Fitting a minibinder to an acidic face of a RidA family protein

How does a small protein grip a surface crowded with carboxylates? Glutamate and aspartate are well solvated, so a binder that covers them must make up for the water it displaces while also fitting the nonpolar patches between them. This site on a RidA family protein from Actinomycetes poses that problem.

Target sequence: MTITHINASAGATLTPAVVVGDLVYTAGQVGIDPTTGATPDDFAAEVELALEALESVLADAGSDLSSIVKASCFVTDISLVPVFNEVYRARIPEPRPARSTIEARLVPPYRFEIEVVARVRTATERRP

Starting minibinder, 74 residues: QKVKVGGAEISAEDYRKYSAKFYALAKADDEEGIAAGAREMKEELGMTDEQEAKLLAIVRILRRAVLQRLRRRQ

A model of the two together, with the target as the first chain:
């Protein structure tokens, strides 16, 4: 069984994704403007950026949003979940993965974080 | 359910409509379409000039993120 560290860097506290066999384990993804490092004031935009970052990490590991099997989602306030769900449903295709969502204090200024377990795409799934 | 976009509160239905539109325009790298879409959204939903500007800034951030991901596939 092969363990592959995707985009590991010297001195980094974490690895963005680790592949074990055909499963991808991602680090938590947060909503950041990739140019400035800032998080948008609009919560929907923060979630959009987090999901875009997640898709990028999955792609580097040979996976995608349709290959997620489990999502672990964190919000700073449970009242944010309805908006999170609207953004999530727009980006995560059916059938959707198993999911847990909890309220937790996150590293400021983030209000949303997501980490997933996904499958590496098969040859059939890689065909657009 | 209401979603805050550019400082404006909009319906979940309008969010889904415009989110899909802007994502498609971002993937196509269609800046003119993005600017036109933001103007259309402002007019349809009664947004202020400030709200339109904030929406456009957010969409351009998302466009950059999408295009950076797609370029790494090439």
């Amino acid at each position: 069984m092969t363990i592959t560290h995707i985009n590991a860097s010297a001195g980094a506290t974490l690895t963005p994704a680790v592949v074990v066999g055909d499963l991808v384990y991602t680090a938590g993804q947060v909503g950041i403007d990739p140019t400035t490092g800032a998080t948008p004031d609009d919560f929907a935009a923060e979630v959009e950026l987090a999901l875009e970052a997640l898709e990028s990490v999955l792609a580097d590991a040979g996976s995608d949003l349709s290959s997620i099997v489990k999502a672990s989602c964190f919000v700073t306030d449970i009242s944010l979940v309805p908006v999170f769900n609207e953004v999530y449903r727009a980006r995560i295709p059916e059938p959707r993965p198993a999911r847990s969502t909890i309220e937790a204090r996150l590293v400021p200024p983030y209000r949303f974080e997501i980490e997933v377990v996904a499958r590496v795409r098969t040859a059939t799934e890689r065909r657009p | 359910q209401k979603v805050k976009v550019g400082g404006a509160e909009i319906s979940a239905e309008d969010y889904r409509k415009y989110s899909a539109k802007f994502y498609a325009l971002a993937k196509a790298d269609d800046e003119e379409g993005i600017a036109a879409g933001a103007r259309e959204m402002k007019e349809e939903l009664g947004m202020t000039d400030e709200q339109e500007a904030k929406l456009l800034a957010i969409v351009r951030i998302l466009r950059r993120a999408v295009l950076q991901r797609l370029r790494r596939r090439q």

All structures and effects here come from comparing computed models of the complex, not from measurement. Each candidate makes its swaps in the incumbent, the best design so far, and they carry forward only if it takes over.

What does p.Gly7His/p.Tyr15Met do? It makes predicted binding much weaker. Binder Tyr15, in helix 1, hydrogen-bonds to target Glu48 and rests on Val87, while loop Gly7 only grazes the target. Methionine has no hydroxyl, which may matter, but the candidate cannot be placed reliably enough to tell.

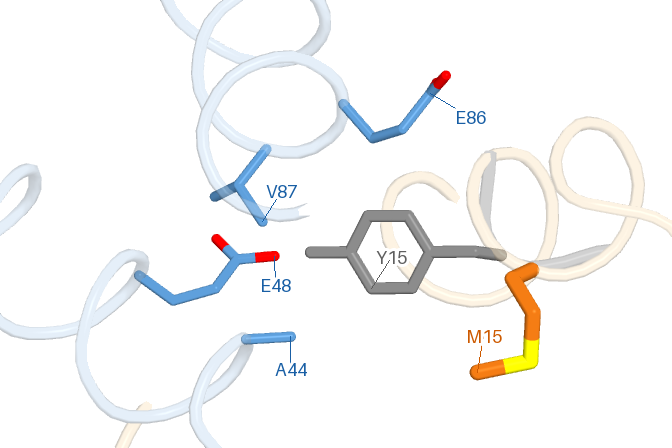
The p.Tyr15Met swap is overlaid on the earlier pose near target Glu48 and Val87, with the old side chain gray, the new one orange and target residues blue. These views use one predicted model apiece and draw its polar contacts as dashes; the text counts only contacts that most of the models share.

How does p.Val3Leu/p.Arg69Lys fare? Predicted binding is reduced. Binder Val3, in strand 1, makes little contact, whereas Arg69, in helix 3, forms salt bridges with target Glu52 and Glu55. Lysine keeps the charge but may not span both acids; its placement is uncertain.

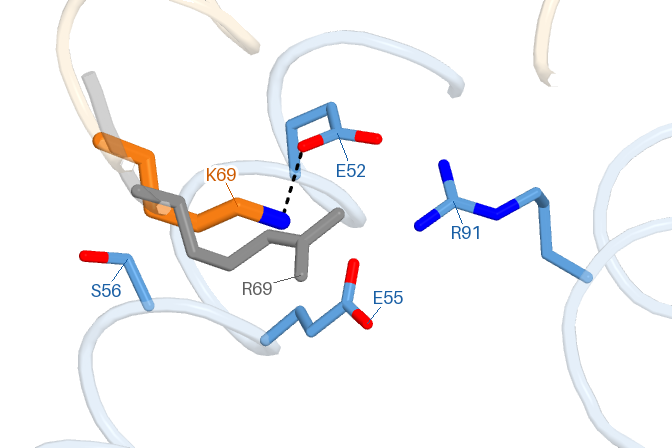
The p.Arg69Lys swap is shown with target Glu52, Glu55, Ser56 and Arg91.

What follows from p.Ala12Asn/p.Arg72Asn? The pair is predicted to destabilize the complex greatly. Binder Ala12, in helix 1, lies against target Glu86, and binder Arg72, in helix 3, bonds to target Ser56 and Asp60. No dependable pose emerges, but a short, neutral asparagine cannot replace the salt bridge to that aspartate.

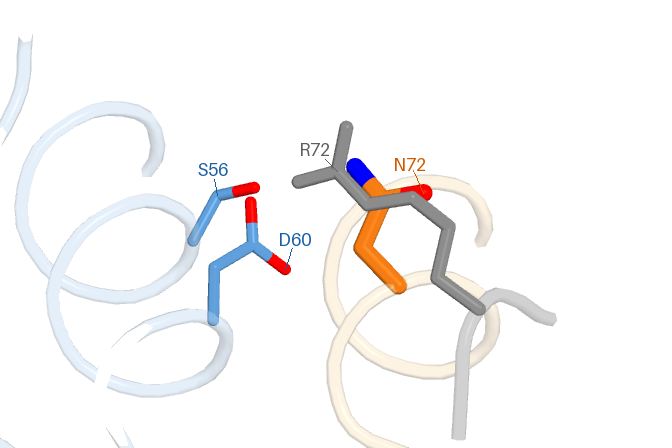
The p.Arg72Asn swap is overlaid on the earlier pose beside target Ser56 and Asp60.

And p.Gly6Pro/p.Arg16Gln? Predicted binding is sharply reduced. The binder's loop backbone at Gly6 hydrogen-bonds to target Asp42, and its helix 1 Arg16 pairs with target Glu86. Proline restricts the backbone and lacks an amide hydrogen, while glutamine lacks charge. Either could account for the absence of a settled pose.

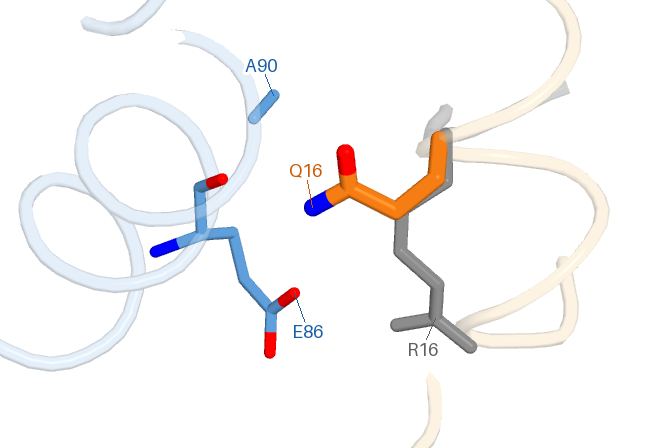
An overlay on the earlier pose shows p.Arg16Gln near target Glu86 and Ala90.

How does p.Ile61Arg/p.Val66Tyr/p.Arg69Tyr, all in helix 3, compare? Its predicted binding is far weaker. Binder Ile61 sits against target Asp33 and Leu49, while binder Val66 and Arg69 meet target Glu52. Enlarging two packed side chains while removing salt bridges plausibly unseats the helix, though the new contacts are unresolved.

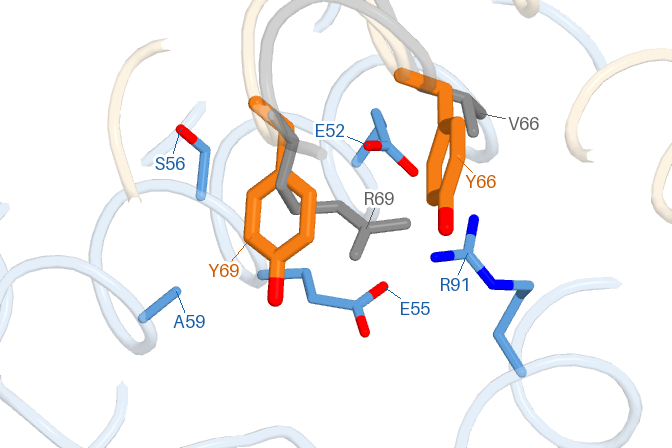
An overlay on the earlier pose shows p.Val66Tyr/p.Arg69Tyr near target Glu52, Glu55 and Ser56.

What about p.Val66Ile/p.Arg69Lys? It is predicted to destabilize the complex. Binder Ile66 touches target Glu52 as valine does. Binder Lys69 retains the salt bridge to target Glu52 and contact with Ser56, but misses Glu55. This suggests that arginine's broad guanidinium group supplies something charge alone does not.

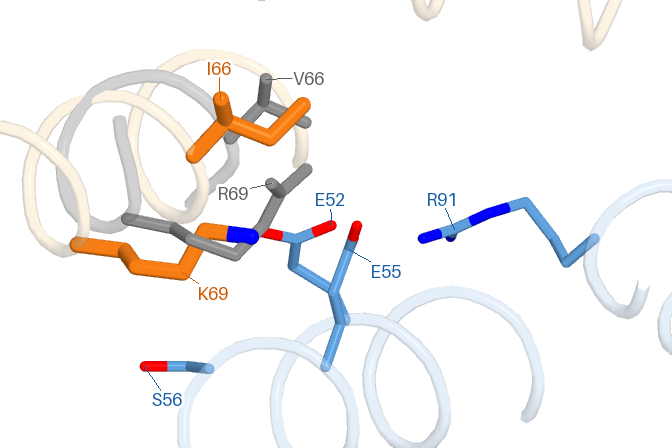
The swaps p.Val66Ile/p.Arg69Lys appear with target Glu52, Glu55 and Ser56.

What happens with p.Val5Met/p.Tyr15Trp/p.Arg64Gln? Predicted binding falls steeply, and no trustworthy pose is found. In the incumbent, strand Val5 skims target Asp42, binder Tyr15 bonds to target Glu48, and helix 3 Arg64 bonds to target Asp33 and Thr35. Tryptophan's bulk and missing hydroxyl are suspects, but the three effects cannot be separated.

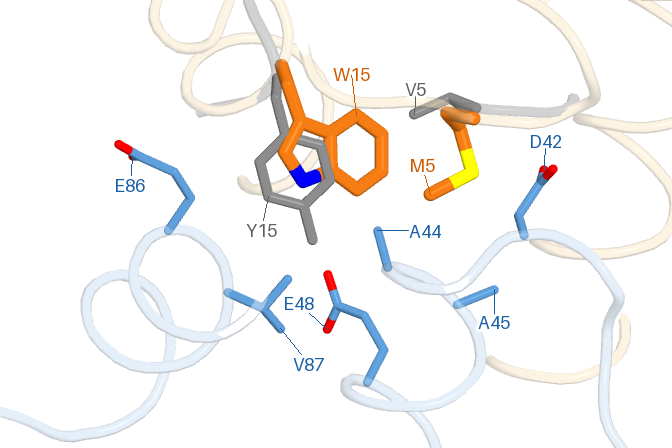
The swaps p.Val5Met/p.Tyr15Trp are overlaid on the earlier pose near target Asp42, Glu48 and Val87.

Does p.Gln68Leu/p.Arg73Ala, near the end of helix 3, change anything? Predicted binding is much weaker. Binder Gln68 hardly reaches target Pro34, but binder Arg73 lies on target Ala59 and hydrogen-bonds to its backbone. Alanine's side chain cannot make that bond, which may loosen the helix end; the candidate's position remains uncertain.

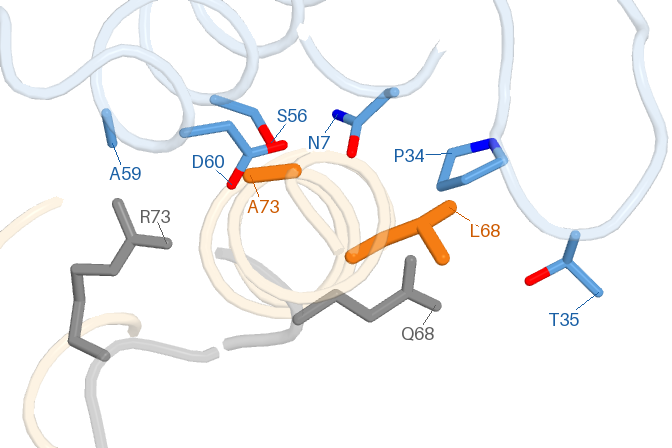
The swaps p.Gln68Leu/p.Arg73Ala are overlaid on the earlier pose near target Pro34 and Ala59.

Where does p.Val3Tyr/p.Val5His/p.Arg72Gln lead? It is predicted to destabilize the complex severely. Two strand valines at the fringe of the interface become rings, and binder position 72 loses the charge that pairs with target Asp60. Without a reliable pose, crowding and lost attraction both remain possible causes.

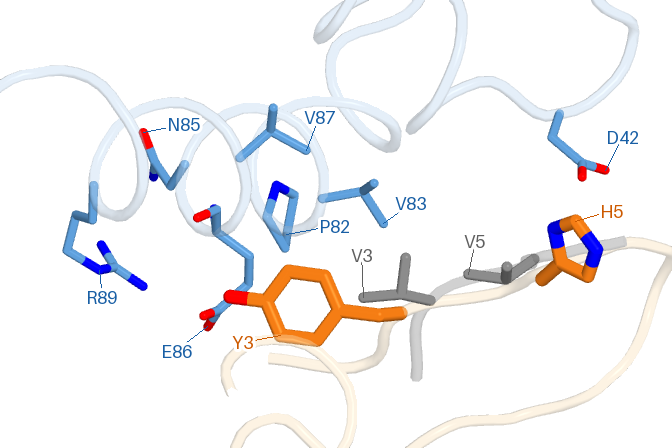
An overlay on the earlier pose shows p.Val3Tyr/p.Val5His near target Asp42, Val83 and Glu86.

How does p.Lys2Met/p.Gly6Ala/p.Tyr23Arg fare? Predicted binding is improved, and this candidate becomes the incumbent. Binder Tyr23, in helix 1, leans on target Arg91. Arginine keeps that contact and adds salt bridges to target Glu48 and Glu52, which may outweigh the nearby like charge. Binder Met2 still only brushes target Val83, and binder Ala6 preserves the backbone bond to target Asp42. Binder Ala65 also gains contact with target Glu52. No swap is tested alone.

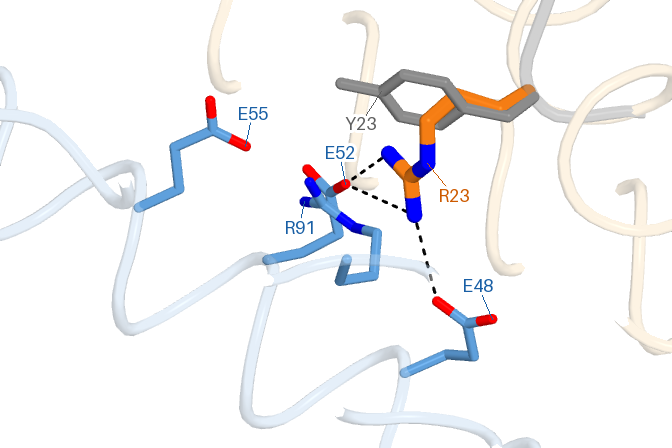
The p.Tyr23Arg swap is shown with target Glu48, Glu52, Glu55 and Arg91.

What does p.Val3Ile/p.Leu62Ile do? It is predicted to stabilize the complex, so both swaps are kept. In the incumbent, binder Val3 touches target Glu86; isoleucine also reaches target Val83. Binder position 62, in helix 3, meets target Glu48 and Leu49 with either side chain. The added nonpolar contact is a plausible cause, though the changed branching at 62 may contribute.

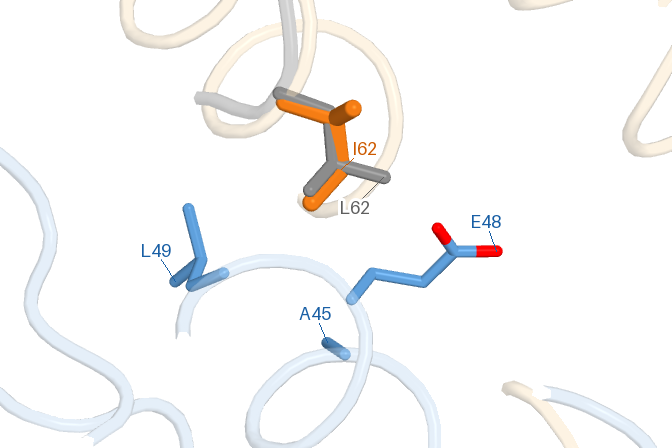
The p.Leu62Ile swap appears beside target Ala45, Glu48 and Leu49.

And p.Lys4Val/p.Ala6Asn/p.Arg16Tyr? Predicted binding is greatly reduced. Binder position 4 stays marginal, Asn6 keeps its backbone bond, and Val5 gains contact with target Ala44. Binder Tyr16 trades the salt bridge to target Glu86 for a hydrogen bond and packing along Glu86, Arg89 and Ala90. More contact may be a poor substitute for a charge pair.

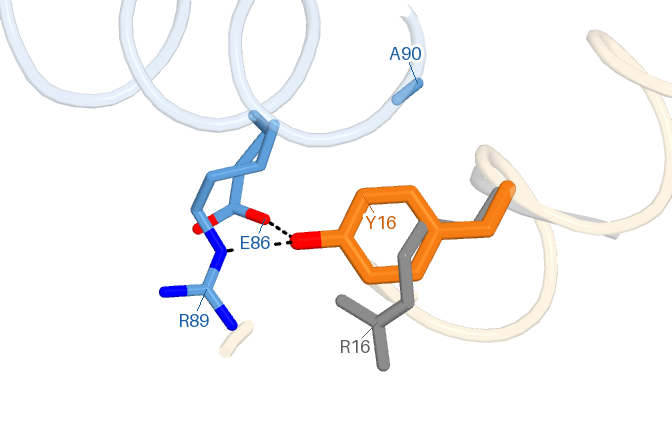
The p.Arg16Tyr swap is shown with target Glu86, Arg89 and Ala90.

What comes of p.Arg64Ile/p.Arg73Met? Predicted binding is far weaker, with no convincing placement. Isoleucine cannot reproduce the bonds from binder Arg64 to target Asp33 and Thr35, and methionine replaces the arginine resting on target Ala59. Removing two positive charges together may be costly against this acidic face.

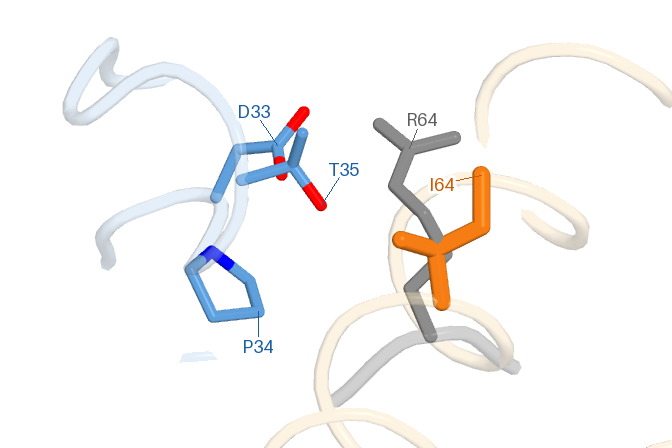
The p.Arg64Ile swap is overlaid on the earlier pose near target Asp33, Pro34 and Thr35.

How does p.Tyr15Phe/p.Arg23Ser compare? It is predicted to destabilize the complex markedly. Binder Phe15 still lies on target Glu86 and Val87 but loses Ala90 and the hydrogen bond to Glu48. Binder Arg23 pairs with target Glu52 and Glu55 in this incumbent, whereas serine makes no lasting contact. Both polar losses probably count.

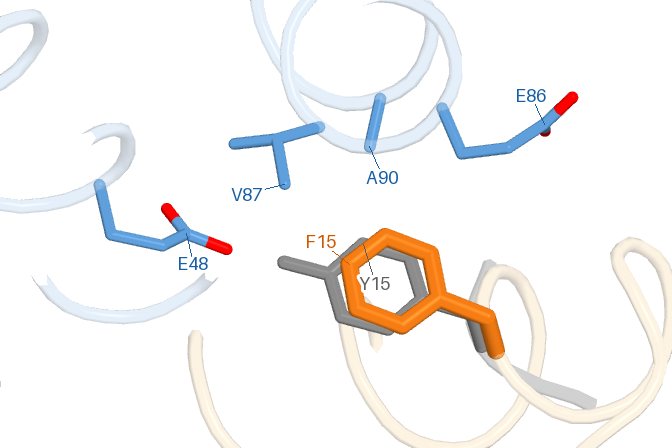
The p.Tyr15Phe swap appears with target Glu48, Glu86, Val87 and Ala90.

What about p.Ile3Val/p.Ala65Lys? Predicted binding is much reduced. Binder Val3 gives up target Val83. In helix 3, Lys65 keeps alanine's contacts with target Pro34 and Glu52 and adds Ala53. Other contacts come and go: binder Gln1 gains target Pro82, for example, while binder Tyr15 and Ile58 lose target Glu86 and Asp42, respectively. The longer side chain may alter how the binder sits.

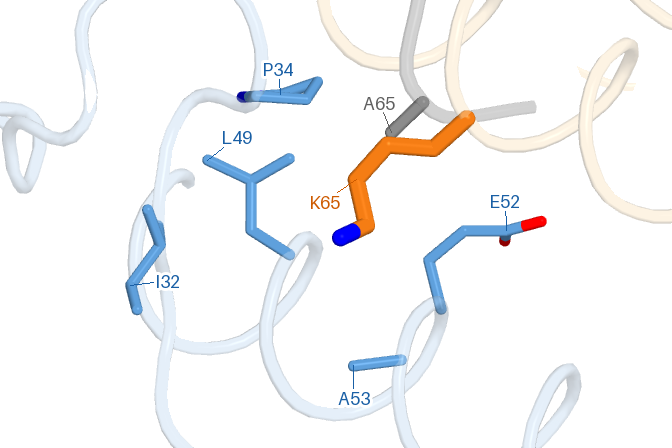
The p.Ala65Lys swap is shown with target Pro34, Glu52 and Ala53.

What follows from p.Tyr15His/p.Arg72Thr? Predicted binding is far weaker, and the pose shifts. Binder His15 retains only target Val87, while binder Thr72 has no stable contact to replace those with target Ser56 and Asp60. Both side chains seem too short for the former polar partners.

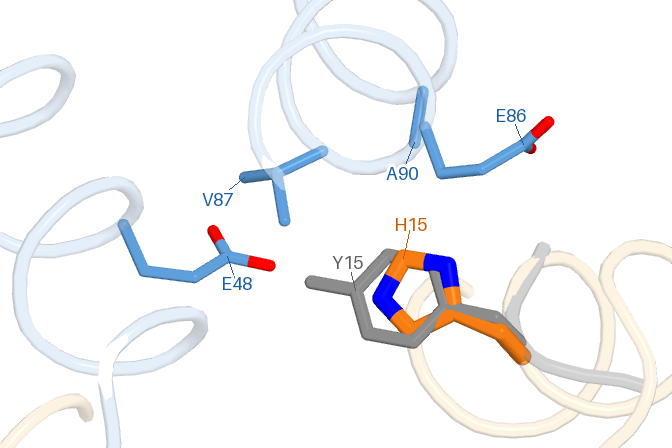
The p.Tyr15His swap is drawn beside target Glu48, Glu86, Val87 and Ala90.

What happens with p.Val5Ile/p.Ala12Gln? Predicted binding is weaker. Binder Ile5 settles against target Ala44, which valine scarcely reaches, and binder Gln12 adds a hydrogen bond to target Glu86 while keeping alanine's contact there. These apparent gains do not explain the result.

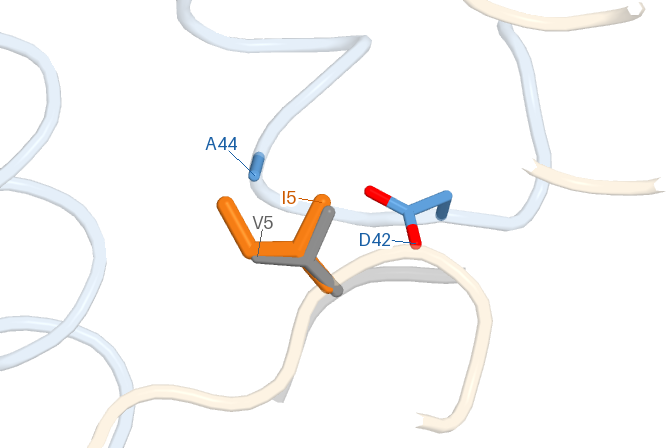
The p.Val5Ile swap is shown with target Asp42 and Ala44.

Where does p.Ala6Arg/p.Arg64Ala lead? Predicted binding is stronger, making this candidate the incumbent. Binder Arg6 keeps the backbone bond to target Asp42 and adds salt bridges to Asp42 and Glu48. Binder Ala64 surrenders the bonds to target Asp33 and Thr35. Meanwhile, binder Val5 gains target Ala44 and binder Ile58 loses target Asp42. The loop's new charge pairs seem to outweigh whatever is lost at 64.

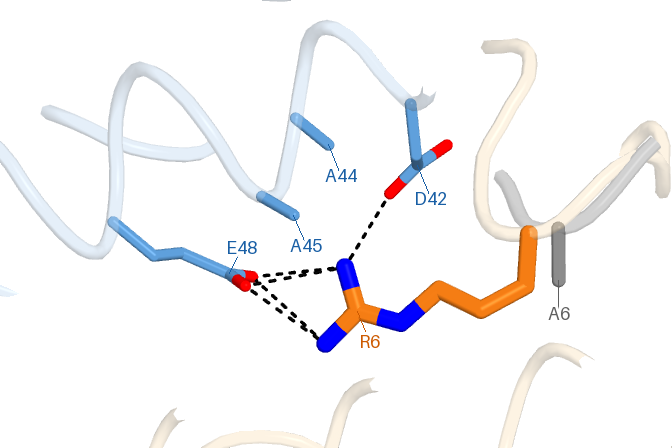
The p.Ala6Arg swap appears with target Asp42, Ala44, Ala45 and Glu48.

How does p.Val5Thr/p.Ala12Met fare? It is predicted to destabilize the complex greatly. Binder Thr5 exchanges packing against target Ala44 for a hydrogen bond to Asp42. Binder Arg6 loses its salt bridge to that aspartate, although Ile58 regains contact with it. Threonine may compete with its neighbor for the acid, but binder Met12, still against target Glu86, could also be too bulky.

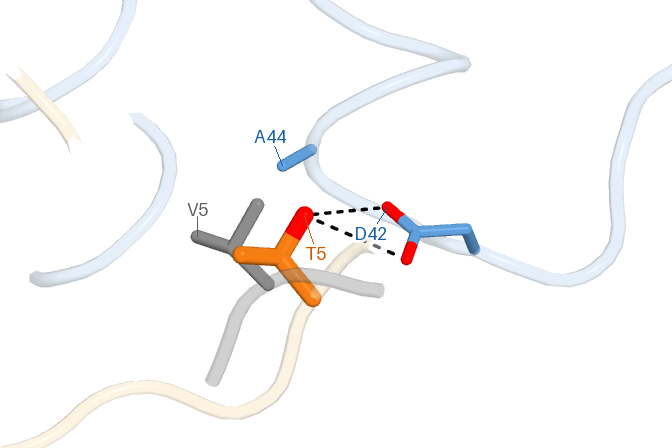
The p.Val5Thr swap is drawn beside target Asp42 and Ala44.

The best design overall carries p.Lys2Met/p.Val3Ile/p.Gly6Arg/p.Tyr23Arg/p.Leu62Ile/p.Arg64Ala. Its predicted binding is much stronger than the starting design's, and its interface is modelled with confidence.

Final sequence: QMIKVRGAEISAEDYRKYSAKFRALAKADDEEGIAAGAREMKEELGMTDEQEAKLLAIVRIIRAAVLQRLRRRQ

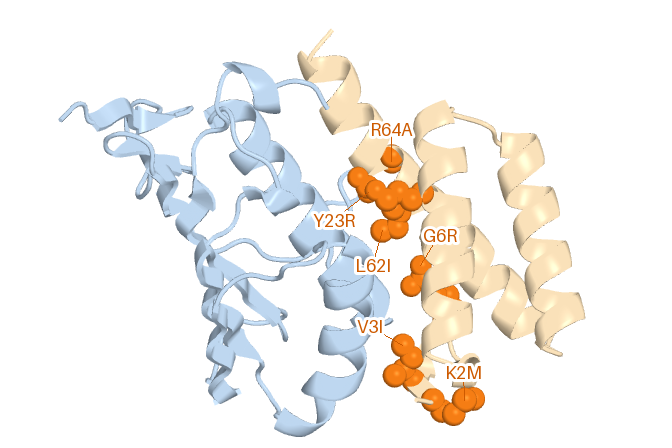
The whole final complex shows the target in pale blue and the binder in pale orange, with side chains that differ from the start as orange spheres.

What, then, does this target want? The predictions favor arginines that reach two acids at once: binder position 6 with target Asp42 and Glu48, and binder positions 23 and 69 with target Glu52 and Glu55. They also favor tyrosine at binder position 15, with its hydroxyl on target Glu48 and its ring against Val87. Candidates that replace binder Arg16, Arg72 or Arg73 all fare worse, whereas Arg64 can go, at least when Arg6 arrives.

Around these polar anchors, the predictions favor compact nonpolar side chains on the binder: Ile3 and Val5 against target Val83 and Ala44, Ile58 against target Ala45, Ile61 and Ile62 against target Leu49, Val66 against target Glu52, and alanine at 12 and 65. They disfavor lysine at 69, proline at 6, rings at 3 and 5, larger residues at 12 or 65, and the replacements tried for Val5 and Tyr15. Because every candidate combines swaps, each of these preferences is an inference.